# Reshaping a minibinder against a lipopolysaccharide-assembly protein

The target is the lipopolysaccharide-assembly protein from Candidatus Amoebophilus.

Target sequence: MNKYFYTSIILVALILEGCFMYSFSGSSLSKEAKTFSIQEFQSNVALGPSDLAEQLTQKLRAEIIQKTGLKEVFSNGDIQFEGTITEFKYTPIAPRSSDTGDVSSRDQLSITVQVNYSNAYDKDFEFNKKSFTQTTDIDTSADRIAEEPGMVEDVLKKLIKDIFNASIANW

Starting binder: SHEELEEKRRKKIEKILKKRAKTKFPVVRAAVKALALILEETKDPDILLSAIDLLIAKFKKLGEKIPVAMMENLKEDVEEQLQ

Computed backbone of the complex, before any changes:
Amino acid sequence: MNKYFYTSIILVALILEGCFMYSFSGSSLSKEAKTFSIQEFQSNVALGPSDLAEQLTQKLRAEIIQKTGLKEVFSNGDIQFEGTITEFKYTPIAPRSSDTGDVSSRDQLSITVQVNYSNAYDKDFEFNKKSFTQTTDIDTSADRIAEEPGMVEDVLKKLIKDIFNASIANW
Amino acid sequence: SHEELEEKRRKKIEKILKKRAKTKFPVVRAAVKALALILEETKDPDILLSAIDLLIAKFKKLGEKIPVAMMENLKEDVEEQLQ
């Protein structure tokens, strides 16, 4: 019984091999776009680290280099990013009070960025002023100042994933 | 019930795969459609995760960095539904 299941998986893998050959003859981002540029992100928020926009810019740059192999240029890359951080806030999360008497109050850090994305080889999938928001939670009793760098890193990682998915990955 | 929870998780994963099958990258679109079929036939998210790992390995061998990143992000999204 299991060999028919494995045979079906092998057939699916062979079908995928045919799709790879077809896609190789088609276009992909790696075969058309070769360069990217990122304008330093701007900040339109008063709270959070003073270098928040720089952190986002550097992390996005590193992600693109690592995940795509595109070469960075100063300006007018085949793919271009720019954006503005529009929100940095803590919001109380009011979890239900426990009947056991142990109440854990939580706060949520939220960061929003608006991004402009252009692609010289795929104008249909560009976007302007697309908002991305990501969050992370912290126990209200925690030392917010001490924990904030780690929370920011976590939120920025999630934001960069969303930006990559909406732009370069196109899904 | 356990069965109801597993059905909810599987339905959420099916929605993710349906959304991701709309990509304009032809080989990734075909791969995601195959993953959706595997989940439909096996009803087993662990088999789905294994299939995603095979695709990641295949795309790495081909030197296709962007499809690797896309499959890795998809794997994370699937794993989040199974928590």
């Amino acid at each position: 019984m299991n060999k028919y299941f494995y045979t079906s998986i092998i057939l699916v893998a062979l079908i995928l091999e045919g799709c790879f050959m077809y896609s190789f003859s088609g276009s992909s981002l790696s075969k058309e776009a070769k360069t990217f540029s990122i304008q330093e992100f701007q900040s339109n928020v008063a709270l959070g680290p003073s270098d928040l926009a720089e952190q986002l810019t550097q992390k996005l740059r590193a992600e693109i280099i690592q995940k795509t192999g595109l070469k960075e240029v100063f300006s007018n890359g085949d793919i271009q990013f720019e954006g503005t951080i529009t929100e940095f806030k803590y919001t109380p999360i009011a979890p239900r009070s426990s009947d056991t008497g142990d109440v854990s109050s939580r706060d949520q850090l939220s960061i929003t960025v608006q991004v402009n994305y252009s692609n010289a080889y795929d104008k249909d999938f560009e976007f302007n002023k697309k908002s991305f928001t990501q969050t992370t939670d912290i126990d209200t009793s925690a030392d917010r100042i001490a924990e904030e760098p780690g929370m920011v890193e976590d939120v920025l990682k999630k934001l960069i994933k969303d930006i990559f998915n909406a732009s370069i990955a196109n899904w | 019930s356990h069965e109801e929870l597993e059905e909810k998780r599987r339905k959420k994963i099916e929605k993710i795969l349906k959304k991701r099958a709309k990509t304009k990258f032809p080989v990734v679109r075909a791969a995601v459609k195959a993953l959706a079929l595997i989940l439909e036939e096996t009803k087993d998210p662990d088999i789905l995760l294994s299939a995603i790992d095979l695709l990641i390995a295949k795309f790495k061998k081909l030197g296709e960095k962007i499809p690797v990143a896309m499959m890795e992000n998809l794997k994370e999204d699937v794993e989040e539904q199974l928590q």

All structures and effects described here come from computation, not experiment.

## 1. Positions 24, 59, 69 and 77

The starting binder, our first template, receives arginine in place of Lys24, histidine in place of Phe59, and phenylalanine in place of both Ala69 and Asp77. On the target, Lys24 touches Phe125 and Asn170, Phe59 meets Phe20, Ala69 sits against Lys67 and Phe164, and Asp77 pairs with Lys161.

With these substitutions, the complex is predicted to form far less readily. No reliable arrangement emerges, so crowding at position 69 and the missing charge at 77 are only suspects.

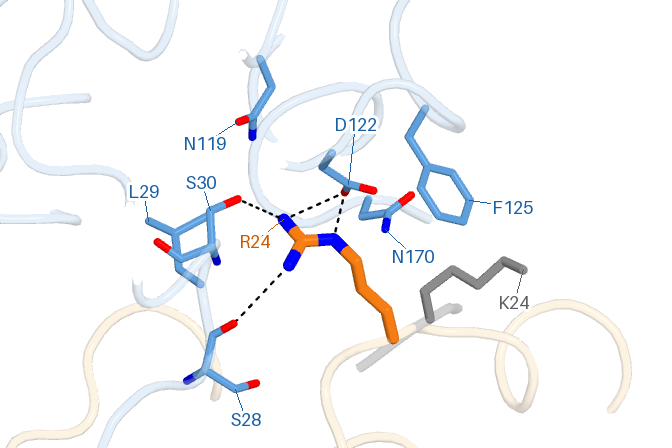
Arginine in place of Lys24 near target Phe125 and Asn170, with the old side chain gray, the new one orange and target residues blue. Dashes in these pictures mark polar contacts in a single prediction; the discussion ignores those that don't recur across predictions.

## 2. Position 25

This mutant has arginine in place of Phe25, a loop residue resting against target Leu29 and Ala169.

According to the model, binding increases, and this becomes the template. Arg25 still touches Ala169 and hydrogen-bonds to the backbone of target Ile168 and Ala169, while binder Arg20 gains a bond to the backbone of target Trp171. Arginine probably helps by reaching carbonyls that a phenyl ring cannot hydrogen-bond to.

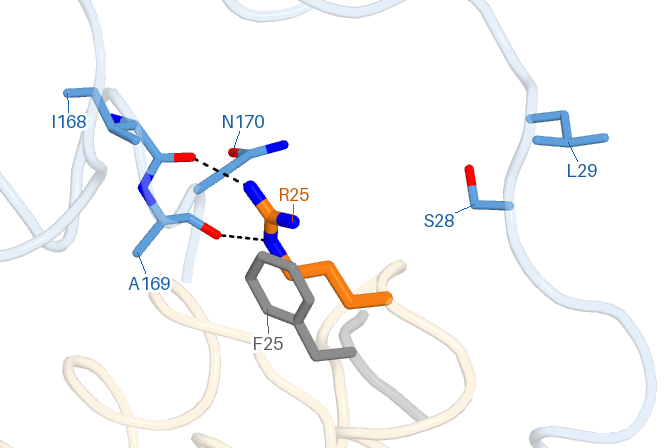
Arginine in place of Phe25, with target Leu29, Ile168 and Ala169.

## 3. Positions 62, 64 and 72

Here we have tyrosine in place of Leu62, alanine in place of Glu64 and glutamine in place of Glu72. Leu62 and Glu64 both touch target Phe24, and Glu72 forms a salt bridge with target Lys67.

The computed call is better, and all three carry forward. Tyr62 spans target Phe20 and Phe24 and hydrogen-bonds to Glu17. Ala64 stays against Phe24, and Gln72 hydrogen-bonds to Lys67. Tyrosine's ring and hydroxyl suit this aromatic patch with its acidic edge, though its contribution is not isolated.

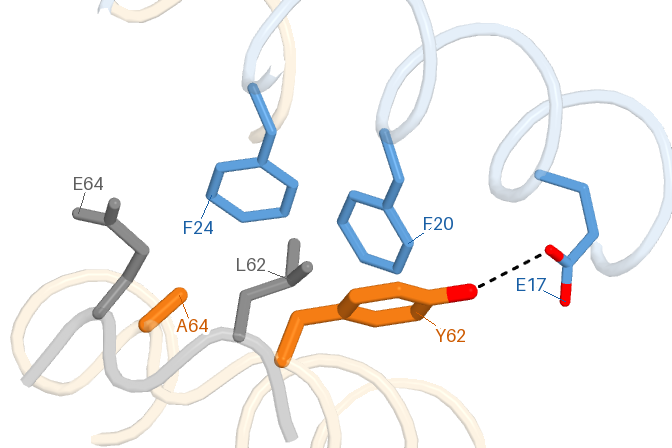
Tyrosine in place of Leu62 and alanine in place of Glu64, with target Glu17, Phe20 and Phe24.

## 4. Position 66

Next comes leucine in place of Ile66, which lies against target Ile168.

The substitution compromises predicted affinity. Leu66 reaches further, adding target Phe164 and Ala169, but binder Arg20 loses a backbone hydrogen bond to target Trp171. The different branching may nudge the helix enough to disturb that bond.

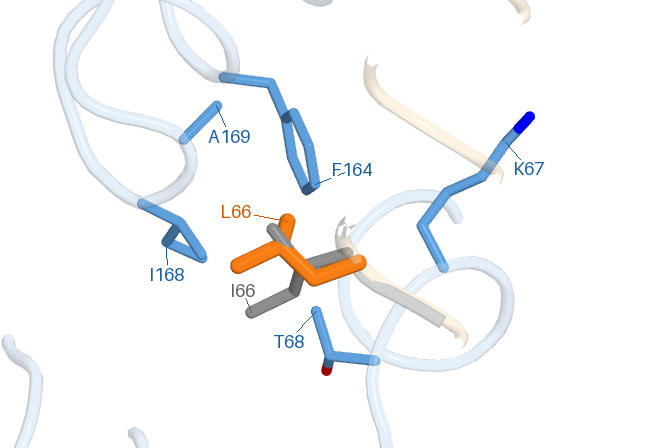
Leucine in place of Ile66, with target Phe164, Ile168 and Ala169.

## 5. Positions 19, 55 and 66

This mutant combines arginine in place of Lys19, alanine in place of Leu55 and leucine in place of Ile66. Lys19 has no stable partner, while Leu55 touches target Leu16 and Ile66 touches target Ile168.

The complex is expected to form much less readily. Ala55 no longer reaches Leu16, and hydrogen bonds from binder Arg20, Tyr62 and Gln72 disappear. The drop exceeds that of Leu66 alone, plausibly because shortening Leu55 leaves a hydrophobic gap.

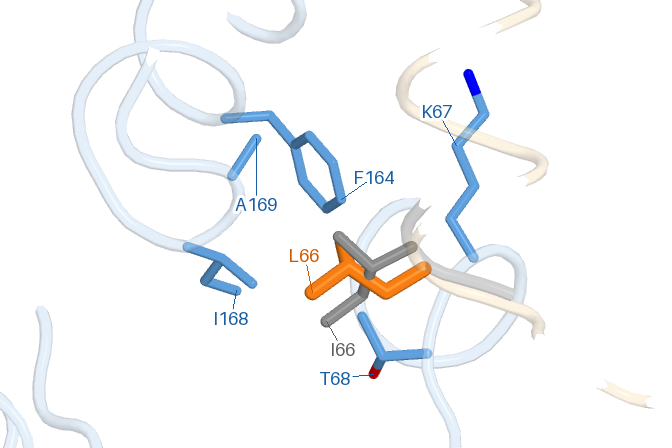
Leucine in place of Ile66, beside target Phe164 and Ile168.

## 6. Position 73

The substitution is aspartate in place of Asn73, which touches target Lys161 and hydrogen-bonds to target Asn165.

In the model, binding decreases. Asp73 keeps the hydrogen bond and gains a salt bridge to Lys161, yet target Trp171 loses its bonds to binder Arg20 and its contact with Met71. Binder Glu76 and Asp77 already pair with Lys161, so another acid may add little, although the local contacts do not explain the distant losses.

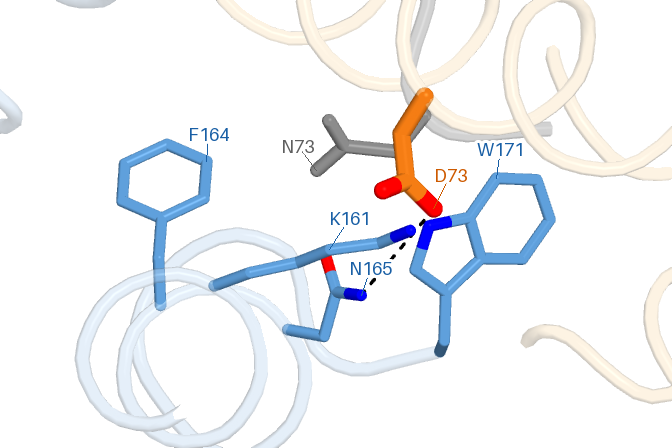
Aspartate in place of Asn73, with target Lys161, Asn165 and Trp171.

## 7. Positions 38, 59 and 70

Now we have valine in place of Ile38, glutamine in place of Phe59 and phenylalanine in place of Met70. On the target, Ile38 grazes Ser8 and Val12, Phe59 meets Phe20, and Met70 lies against Ala169 and Trp171.

The prediction is far worse, with no dependable docking. Losing an aromatic contact at 59 or forcing a rigid ring into position 70 could each be responsible.

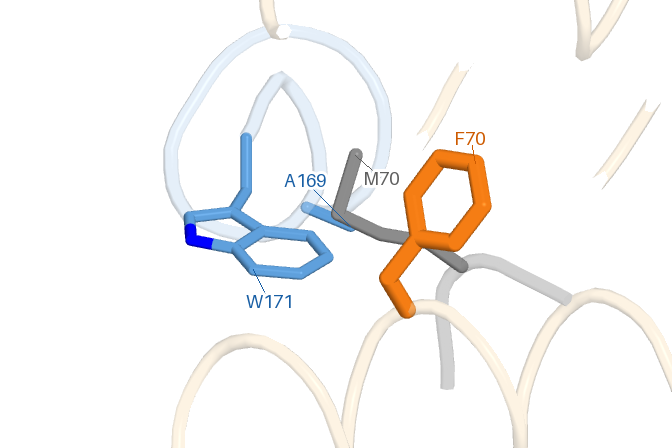
Phenylalanine in place of Met70, with target Ala169 and Trp171.

## 8. Positions 20, 41 and 74

This mutant carries tyrosine in place of Arg20, leucine in place of Glu41 and glutamate in place of Leu74. Arg20 and Leu74 both contact target Trp171, the arginine also through hydrogen bonds, and Glu41 brushes target Tyr4.

These substitutions severely compromise predicted affinity. Tyr20 and Glu74 still touch Trp171, but the binder shifts, losing the hydrogen bonds at position 20 and those from Arg25 to target Ala169 and Tyr62 to target Glu17. Trp171 ends the target chain, and its terminal carboxylate probably favors a nearby arginine over an acid.

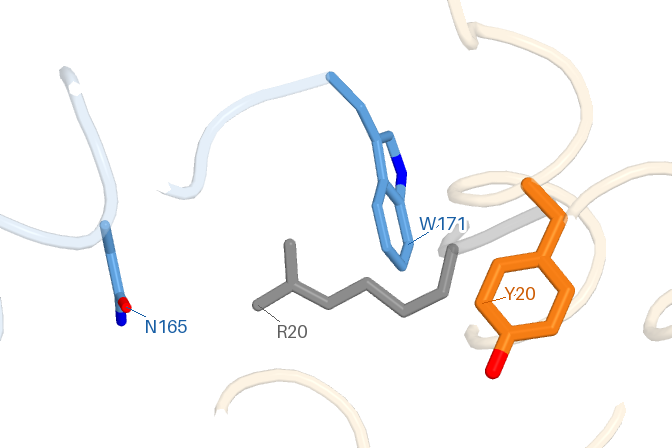
Tyrosine in place of Arg20, with target Asn165 and Trp171.

## 9. Positions 20, 25, 37 and 73

Here the binder takes glutamate in place of both Arg20 and Leu37, lysine in place of Arg25, and aspartate in place of Asn73. The arginines bond to the target's C-terminal backbone, Asn73 bonds to target Asn165, and Leu37 has no lasting contact.

The modelled complex forms far less readily and has no trustworthy geometry. Charge reversal beside the target's terminus is a plausible cause, but Asp73 is already unfavorable alone.

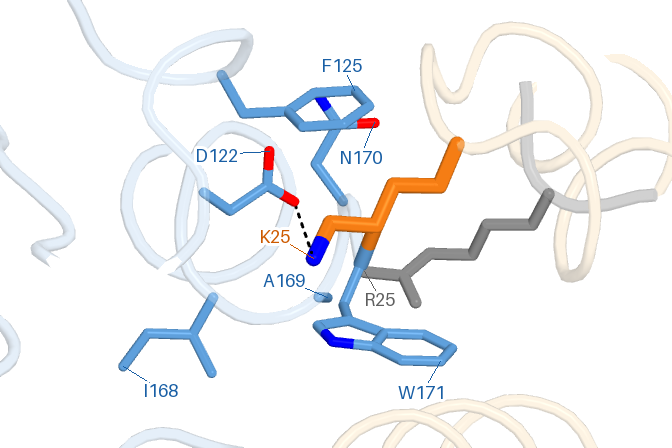
Lysine in place of Arg25, with target Ile168, Ala169 and Trp171.

## 10. Positions 20, 28, 38 and 41

The substitutions are isoleucine in place of Arg20, alanine in place of Val28, threonine in place of Ile38 and phenylalanine in place of Glu41. Arg20 bonds to target Trp171. The others only skim the target: Val28 at Trp171, Ile38 at Ser8 and Val12, and Glu41 at Tyr4.

According to the model, binding falls sharply. Ile20 and Ala28 touch Trp171 and Thr38 meets Val12, but the binder moves, and its Arg25 leaves the target backbone for Asp122 and Phe125. Hydrophobic contact seems a poor replacement for Arg20's hydrogen bonds, though the other substitutions may contribute.

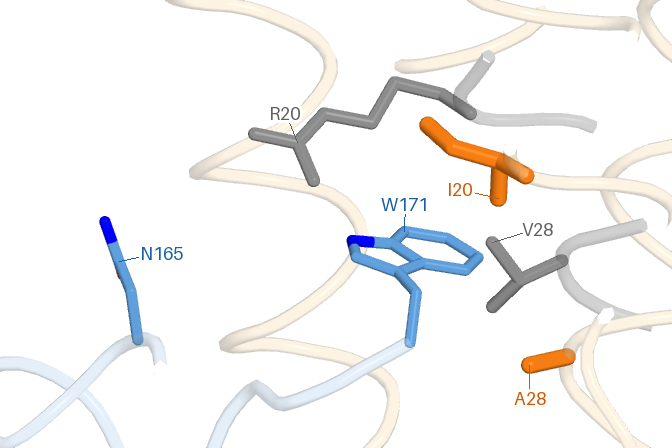
Isoleucine in place of Arg20 and alanine in place of Val28, with target Asn165 and Trp171.

## 11. Positions 47, 70 and 76

This mutant has glutamine in place of Ile47, isoleucine in place of Met70 and aspartate in place of Glu76. On the target, the original residues meet Phe5, the Ala169–Trp171 surface and Lys161, respectively.

The computed call is much worse, and the binder cannot be placed with confidence. Methionine's flexibility may matter at 70, but a polar residue at 47 or a shorter acid at 76 could also be costly.

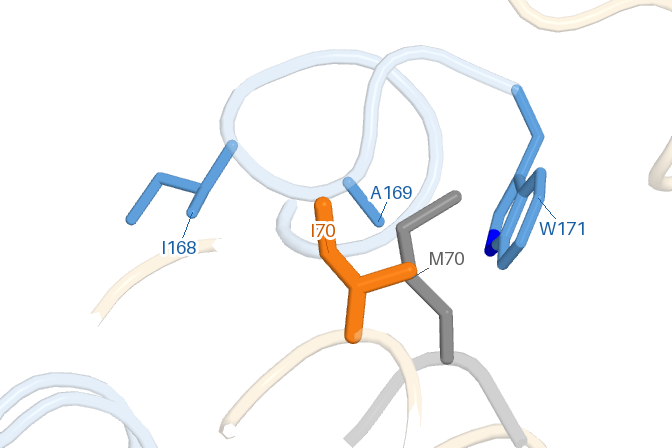
Isoleucine in place of Met70, with target Ile168, Ala169 and Trp171.

## 12. Positions 20, 54 and 73

Next are glutamine in place of Arg20, alanine in place of Leu54 and aspartate in place of Asn73. Arg20 bonds to target Trp171, Leu54 just reaches target Ile9, and Asn73 meets target Lys161 and Asn165.

Predicted affinity suffers heavily, and no convincing complex results. Asp73 alone does less harm, which suggests an added cost from losing Arg20's charge, Leu54's bulk or both.

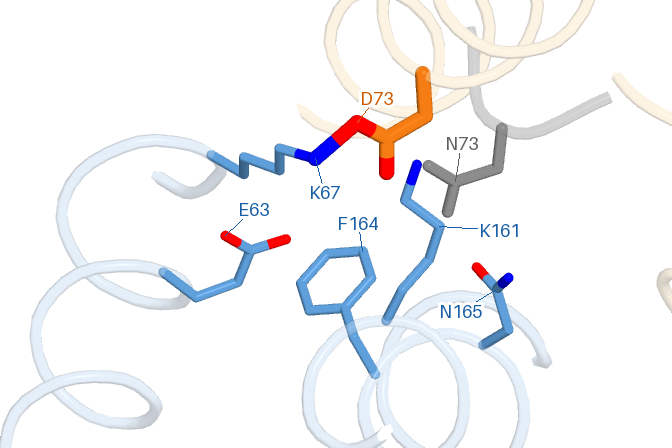
Aspartate in place of Asn73, with target Lys161, Phe164 and Asn165.

## 13. Position 43

This mutant has glycine in place of Lys43, a loop residue with no regular target partner.

The complex is predicted to form about as readily, and the template stays. Gly43 makes no stable contact either, so this side chain appears dispensable.

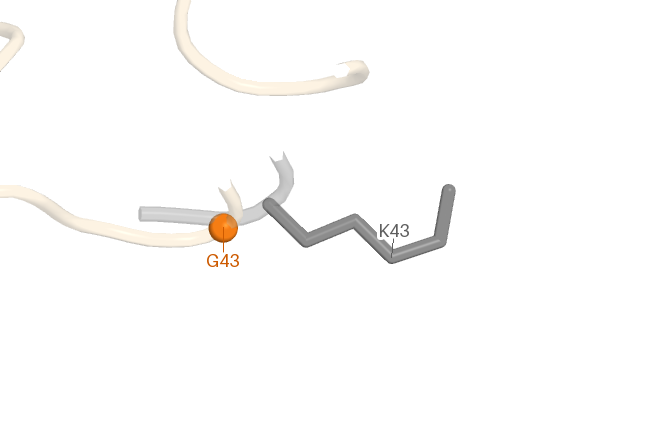
Glycine in place of Lys43, with no target residue close enough to draw.

## 14. Positions 18, 25, 27 and 64

Here we have glutamate in place of both Lys18 and Ala64, aspartate in place of Arg25 and isoleucine in place of Val27. Lys18 has no stable partner. Arg25 bonds to target Ile168 and Ala169, Val27 touches target Cys19 and Phe20, and Ala64 meets target Phe24.

The model leaves binding essentially unaffected, and the template is retained. The binder shifts, with Asp25 hydrogen-bonding to target Ser27 and Ser28, Ile27 meeting Ser23 and Gly26, and Glu64 pairing with Lys31. These new contacts apparently offset those lost, so arginine is not the only workable residue at 25.

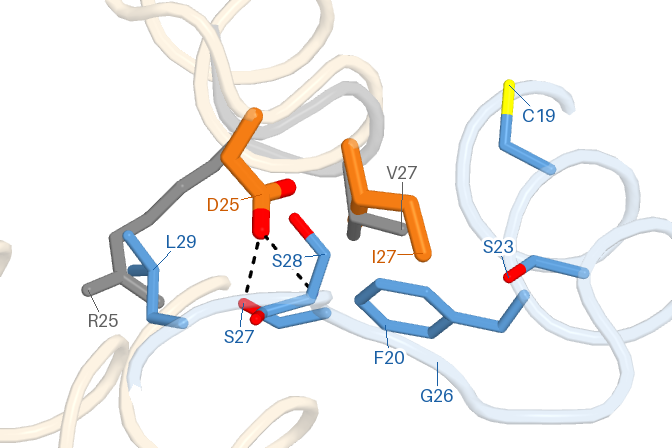
Isoleucine in place of Val27 and aspartate in place of Arg25, with target Phe20, Ser23, Ser27 and Ser28.

## 15. Positions 19, 37, 48 and 81

The substitutions are arginine in place of Lys19, glutamate in place of both Leu37 and Gln81, and alanine in place of Leu48. None of the original residues consistently touches the target.

The computed call is better, and all four are kept. The new residues make no stable target contacts either, so the interface does not explain the gain.

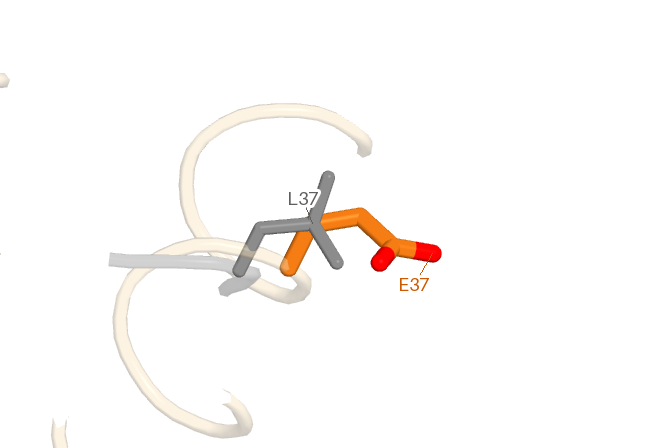
Glutamate in place of Leu37, with no target residue close enough to draw.

## What the target wants

Mutant 15, which builds on mutants 2 and 3, is the best design and is predicted to bind far better than the start.

Final binder: SHEELEEKRRKKIEKILKRRAKTKRPVVRAAVKALAEILEETKDPDIALSAIDLLIAKFKKYGAKIPVAMMQNLKEDVEEELQ

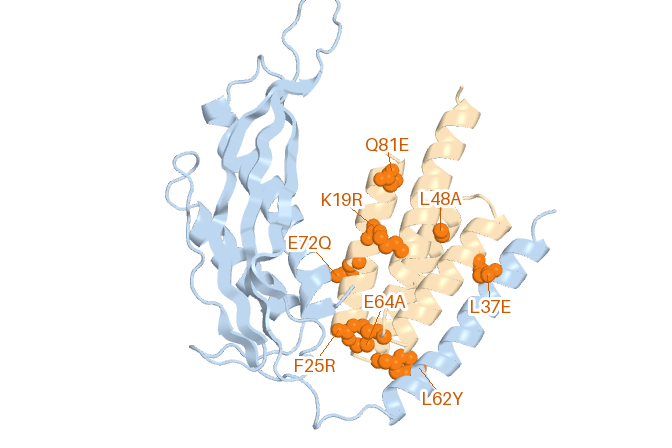
The final complex, with the target pale blue, the binder pale orange and side chains that differ from the start as orange spheres.

At the target's C-terminus, the predictions favor backbone hydrogen bonds from binder Arg20 and Arg25, with Ile66, Met70, Met71 and Leu74 covering target Ile168, Ala169 and Trp171. Along the target's N-terminal helix, they favor hydrophobic Val27, Leu55 and Phe59, with Tyr62 over target Phe20 and Phe24, and Lys58 and Lys61 beside target Glu17. Near target Lys161 and Asn165, they favor neutral Asn73 with acidic Glu76 and Asp77.

The predictions argue against leucine at 66 and aspartate at 73, although each gains local contacts. Replacing Arg20, Phe59 or Met70 also looks risky, but these were only ever changed alongside other residues.